Student: The target is a rhodanese domain-containing protein: MQYTDKFQSMCDEARQRVDSVEASEVDSRIKEGAVALDIRDPDEHQAGHIPGSRNLSRGKLEMLIEGMIPDLSTEILCYCNANNRGTLSAASLRAMGYENAYFIAGGLNAYRKLSG

The starting design is a 93-residue minibinder: SEIERLIAGASSPEARAALLEMRRFLRFYREAVAEARRRGVSREEFKRILRKLKVPLSRVYDVLAEILTPEEYKRAVKILAEVRAEIQRLARQ

In silico complex, binder last:
Amino acid sequence: MQYTDKFQSMCDEARQRVDSVEASEVDSRIKEGAVALDIRDPDEHQAGHIPGSRNLSRGKLEMLIEGMIPDLSTEILCYCNANNRGTLSAASLRAMGYENAYFIAGGLNAYRKLSG
Amino acid sequence: SEIERLIAGASSPEARAALLEMRRFLRFYREAVAEARRRGVSREEFKRILRKLKVPLSRVYDVLAEILTPEEYKRAVKILAEVRAEIQRLARQ
Repeated sequence: MQYTDKFQSMCDEARQRVDSVEASEVDSRIKEGAVALDIRDPDEHQAGHIPGSRNLSRGKLEMLIEGMIPDLSTEILCYCNANNRGTLSAASLRAMGYENAYFIAGGLNAYRKLSG
Repeated sequence: SEIERLIAGASSPEARAALLEMRRFLRFYREAVAEARRRGVSREEFKRILRKLKVPLSRVYDVLAEILTPEEYKRAVKILAEVRAEIQRLARQ
């Protein structure tokens, strides 16, 4: 019998509960007031990120997000390199009351392909 | 069709496999929606079906973003973006 990856199962369940935005829409949404939130580590953010995005690592997210973004109505576009950590982060923020939390479909990888 | 042209011109065997997965998803999506309409499922059951489609859709995005060239990816996601928007819009209502 094969066992499924429990991490992937959590991500799949989160994907049902959270919407995504297209990577091509991110720049315009930032200009309209959305916060692109890089949930990778600070060294990854410094090495390259979506312009205009802020950094708050996945491990500190729930603890620090209210201090960083106190307005629960703020549109937040969570991202990592791909989908999984961004999806889980958006789901966690929605559970905390950030009803306009989304993840960027395909993450930084998709953003870079569309920009370049 | 555009998906068939992408598959025919795939840049590598890996890109071809990724595009075949995308085509499989597009067929699955059409069949799932058609079956739901034919059976006359309730509004709530239709929404549930659409929410479940977000899982394979999102996995196709993962595969395409990892494997395709930038040029291939741009073409593929134009097709998927309309499906993604429709699924998400209808599932939320």

How does it sit on the target?

Tutor: Nothing here is measured in a lab; structures and outcomes alike are computed predictions. The binder docks through helices 3 and 4. On helix 3, Lys54, Arg59 and Asp62 form salt bridges with target Asp19, Asp12 and Arg15, respectively, while Tyr61 hydrogen-bonds to target Glu22. On helix 4, Tyr73 lies against target Ala110, Lys113 and Leu114, and Arg84, Gln88 and Arg92 line the target's Asp19–Glu22 loop. This is our baseline until a candidate beats it.

Student: True or false: K52E would favor binding relative to the baseline.

Tutor: False; it is predicted to disfavor binding strongly. Binder Lys52, on helix 3, only grazes target Gln16, yet with glutamate the binder has no reliable placement. That slight contact doesn't explain the loss.

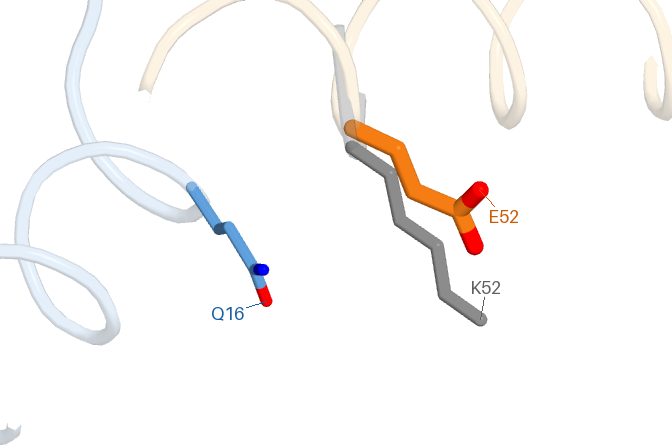
K52E beside target Gln16, with the old side chain gray, the new one orange and target residues blue. Throughout, dashed lines are the polar contacts of just the one model drawn; only those that persist from model to model count as bonds in the text.

Student: L68N/R92Y: keep or toss?

Tutor: Toss; predicted binding worsens greatly, and the docking becomes uncertain. Binder Leu68, in a loop, hydrogen-bonds through its backbone to target Lys113, and binder Arg92 pairs with target Asp19. Asparagine may unsettle the loop, and tyrosine cannot make a salt bridge, so either could be responsible.

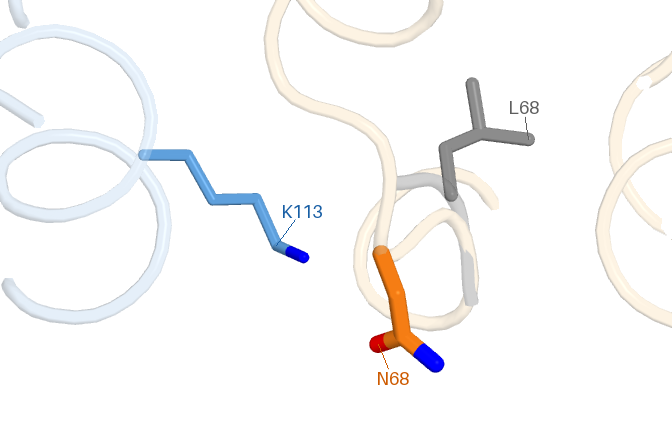
L68N near target Lys113, overlaid on the baseline pose.

Student: Give me a call on R84K/Q88L: keep, cut, or indifferent?

Tutor: Cut; modelled binding falls sharply, with no dependable pose. Both original residues hydrogen-bond to target Ser20, and binder Arg84 also pairs with target Glu22. Lysine keeps the charge but has less reach, while leucine's side chain cannot hydrogen-bond, so together they may release this loop.

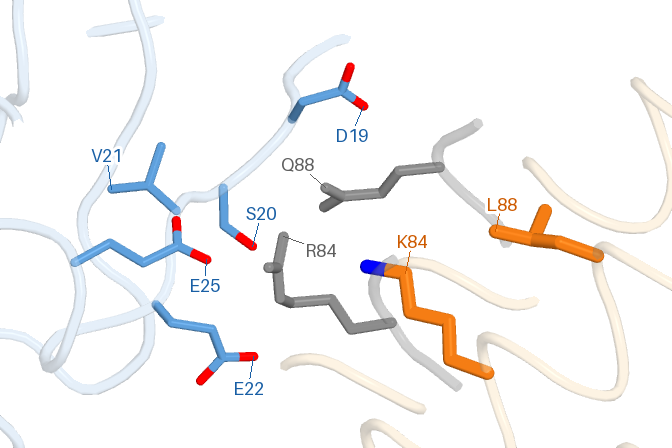
R84K/Q88L near target Asp19 through Glu22, overlaid on the baseline pose.

Student: Is binding diminished in the Y61R/V77D candidate?

Tutor: Yes, severely, in the prediction. Binder Tyr61 rests against target Glu22 and Ala105, and Val77 on helix 4 brushes target Leu114. The new arrangement is unclear, but losing the ring or putting a charge near leucine could be costly.

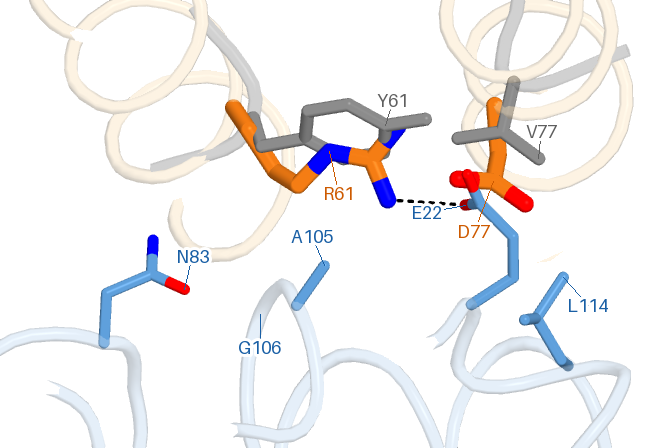
Y61R/V77D with target Glu22, Ala105 and Leu114.

Student: Is the R84L/Q88R version a better binder than the baseline?

Tutor: No, it is predicted to be far poorer, and its placement is unresolved. Leucine cannot reproduce binder Arg84's salt bridge to target Glu22. An arginine one helical turn along, replacing the glutamine that bonds to target Ser20, apparently doesn't compensate.

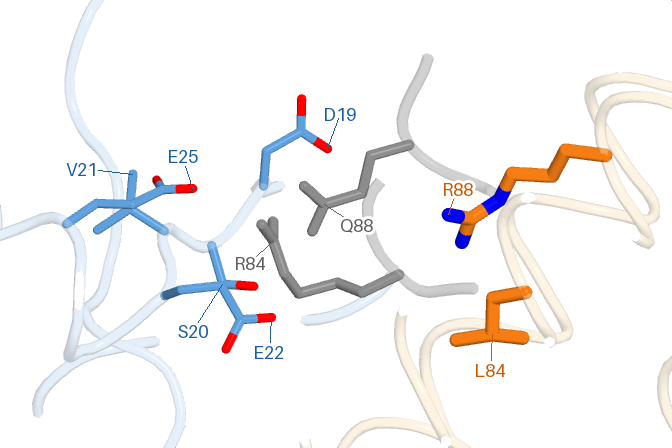
R84L/Q88R near target Asp19 through Glu22, overlaid on the baseline pose.

Student: True or false: Q88Y would favor binding.

Tutor: False; it is expected to weaken binding. Binder Gln88 leans on target Asp19 and hydrogen-bonds to both the backbone and side chain of target Ser20. Tyrosine may be too bulky for that polar fit, though there is no trustworthy pose to confirm it.

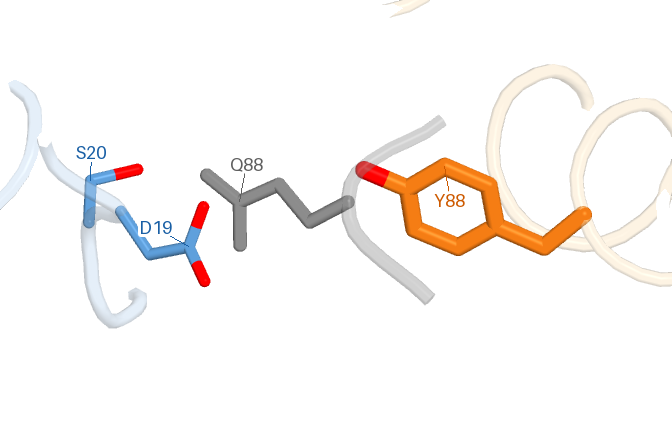
Q88Y near target Asp19 and Ser20, overlaid on the baseline pose.

Student: K52T: keep or toss?

Tutor: Toss; computed binding is much worse. The light touch on target Gln16 gives way to uncertain docking. Threonine is neutral, so added negative charge cannot explain both losses at binder position 52. This baseline may depend on the lysine in a way the contacts don't show.

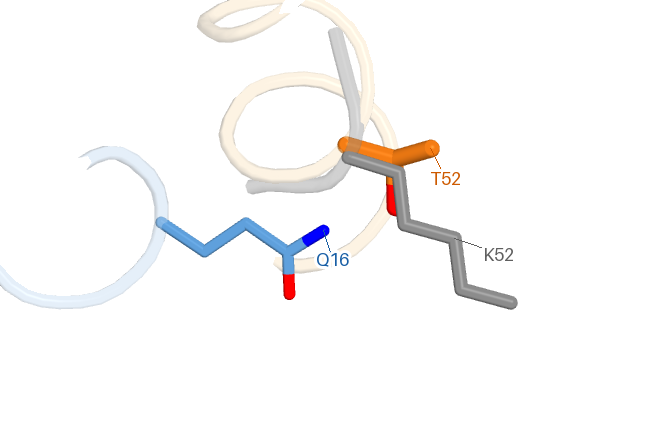
K52T beside target Gln16.

Student: Your call on K52E/D62A: keep, cut, or indifferent?

Tutor: Cut; predicted binding drops steeply, with no settled pose. Alanine cannot supply binder Asp62's salt bridge to target Arg15 or its hydrogen bond to target Asn83. But K52E alone already does badly, so the cost of D62A can't be separated out.

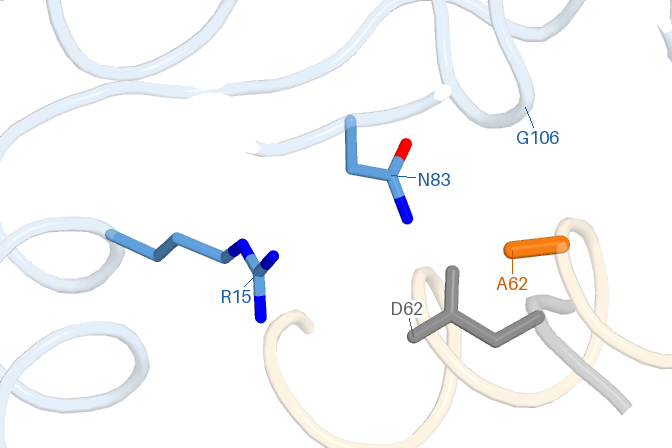
D62A with target Arg15, Asn83 and Gly106.

Student: Is binding diminished with A32S/K52E?

Tutor: No, it is predicted to be greatly enhanced, and both substitutions enter the baseline. Binder position 32, on helix 2, has no steady target contact before or after, and Glu52 just grazes target Gln16, as lysine does. New hydrogen bonds appear elsewhere: binder Lys54 to the backbone of target Val18, binder Ser58 to target Asn83, and binder Asp62 to that asparagine's backbone.

Only A32S separates this candidate from K52E alone, so serine makes the difference when Glu52 is present. It may shift how the helices pack, but that is an inference.

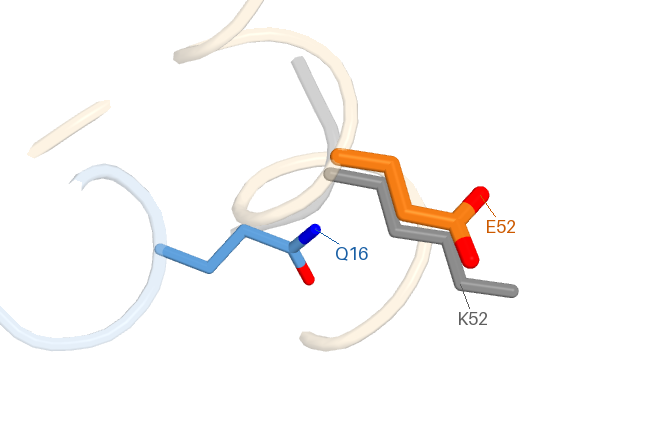
K52E beside target Gln16.

Student: Is the A91E version a better binder than this new baseline?

Tutor: Yes, it is modelled as the better binder and is carried forward. Ala91, on binder helix 4, has no steady contact, whereas glutamate sits near target Asp19, where like charges should repel. Binder Arg59 gains contact with target Arg15, and binder Ala65 with target Gly106. Meanwhile, binder Lys54 loses its hydrogen bonds to the target backbone, and binder Ser58 loses one to target Asn83. These mixed changes don't clearly explain the gain.

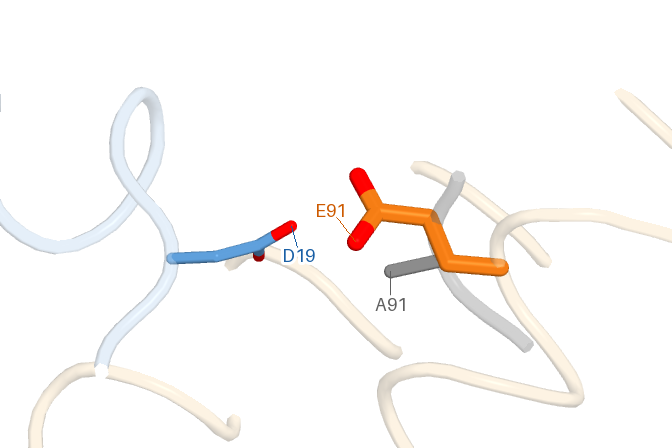
A91E beside target Asp19.

Student: True or false: K74A/R84L would favor binding.

Tutor: False; expected binding is far weaker, and no clear pose emerges. Alanine shortens binder Lys74, which lies against target Leu114, and leucine removes the group through which binder Arg84 bonds to target Ser20 and Glu22. Every candidate replacing Arg84 so far fares badly, though always with a second substitution.

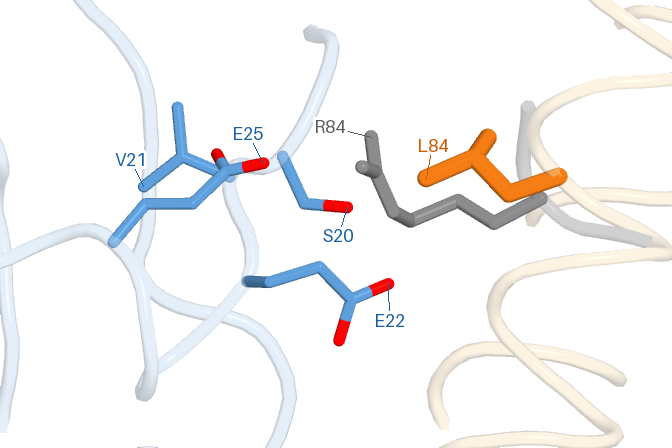
R84L near target Ser20, Val21 and Glu22, overlaid on the baseline pose.

Student: E52L: keep or toss?

Tutor: Either; predicted binding is about the same, so the baseline retains Glu52. Both side chains merely skim target Gln16. The earlier gain therefore seems not to require a negative charge here.

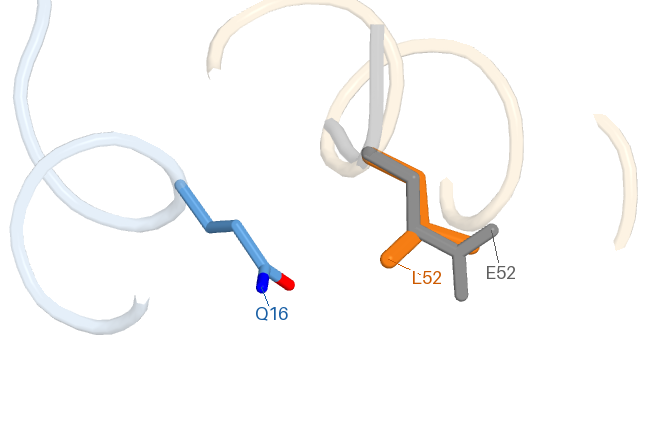
E52L beside target Gln16.

Student: Give me a call on D62L/A81Y: keep, cut, or indifferent?

Tutor: Cut; computed binding is far worse, and the placement is doubtful. Leucine cannot replace binder Asp62's polar bonds to target Arg15 and Asn83. Ala81, on binder helix 4, sits against target Glu22, where tyrosine might crowd the loop. Either or both could matter.

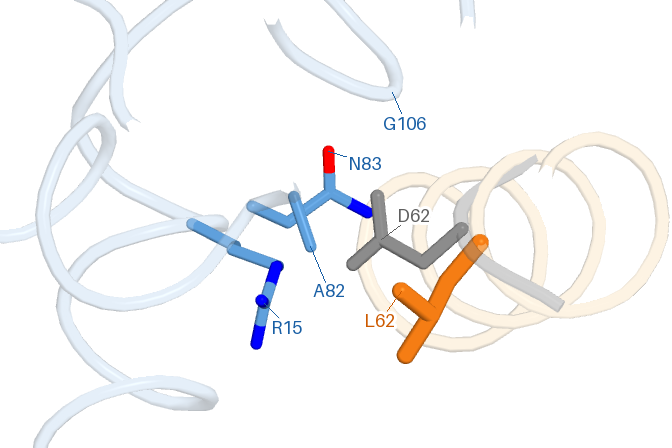
D62L with target Arg15, Ala82 and Asn83.

Student: Is binding diminished in the P70S candidate?

Tutor: No, it is predicted to be about level, and the baseline stays. Pro70, on binder helix 4, rests against target Lys113. Serine preserves that contact and adds a hydrogen bond to the lysine's backbone, which may simply replace a bond to water.

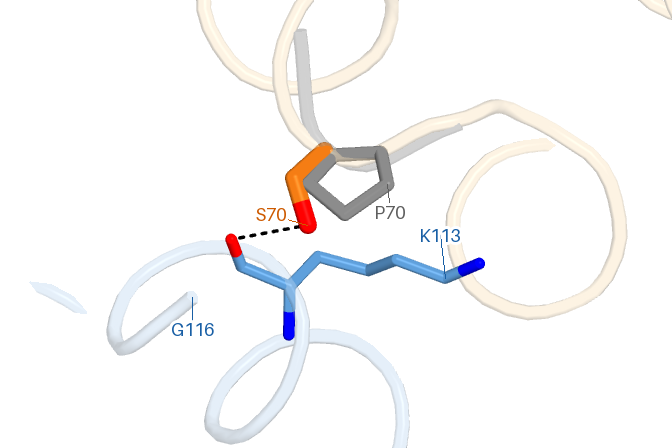
P70S with target Lys113 and Gly116.

Student: Is the R51S/P70D version a better binder?

Tutor: No, it is modelled as much poorer, without a reliable pose. Arg51, on binder helix 3, only brushes target Gln16, and aspartate might seem a good replacement for proline beside positively charged target Lys113. The contacts don't explain this result or single out either substitution.

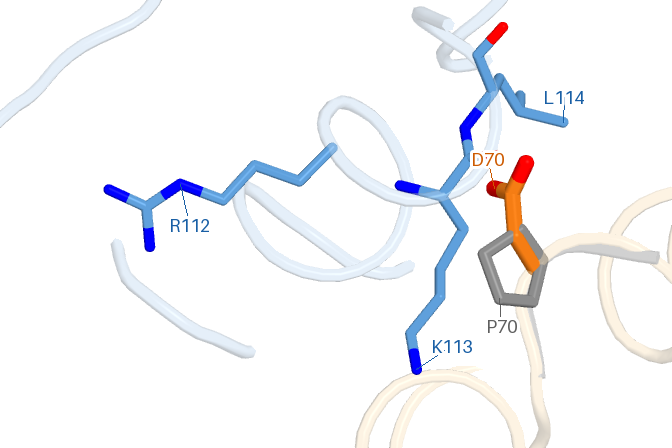
P70D near target Arg112, Lys113 and Leu114, overlaid on the baseline pose.

Student: True or false: R59N would favor binding.

Tutor: False; predicted binding suffers badly. Binder Arg59 lies along target Gln8 and Arg15 and forms a salt bridge with target Asp12. The shorter, neutral asparagine makes only a hydrogen bond to target Arg15. Elsewhere, binder Asp62 gains a bond to the backbone of target Asn83, while binder Ala65 loses touch with target Gly106. The new bonds apparently cannot make up for arginine's charge and reach.

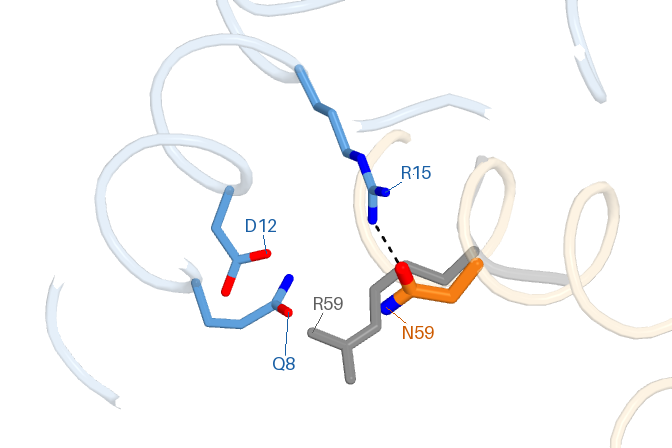
R59N with target Gln8, Asp12 and Arg15.

Student: Which design comes out best overall?

Tutor: The one carrying A32S/K52E/A91E, which is predicted to bind far better than the start, with a confidently modelled interface.

Its sequence is: SEIERLIAGASSPEARAALLEMRRFLRFYRESVAEARRRGVSREEFKRILRELKVPLSRVYDVLAEILTPEEYKRAVKILAEVRAEIQRLERQ

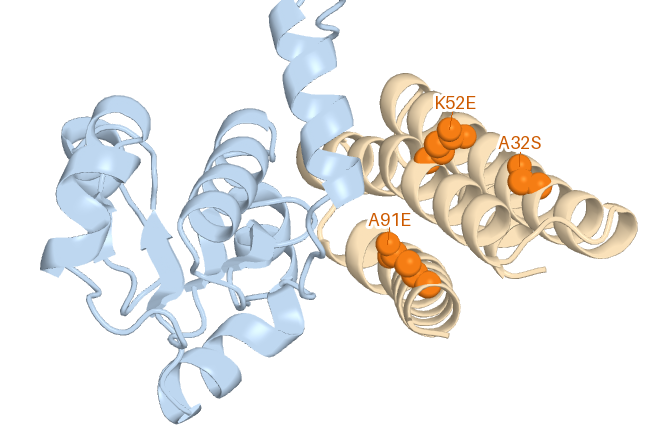
The final complex, with the target pale blue, the binder pale orange and side chains that differ from the start as orange spheres.

Student: What does this target want from a binder?

Tutor: The predictions favor complementary charges along binder helix 3: Lys54 for target Asp19, Asp62 for target Arg15 and, most directly supported, a long, positive Arg59 for target Asp12. At the target's Asp19–Glu22 loop, they favor the binder's aromatic Tyr61, small Ala81, positive Arg84 and polar Gln88, though only Gln88 is tested alone. Binder Tyr73 supplies aromatic packing around target Leu114 but is never varied.

Away from the main contacts, the predictions favor binder Ser32 and Glu91, and with those present, position 52 accepts glutamate or leucine. They argue against trading salt bridges for short or nonpolar side chains, adding bulky rings beside the target loop, and assuming that a lightly touching residue is free to change.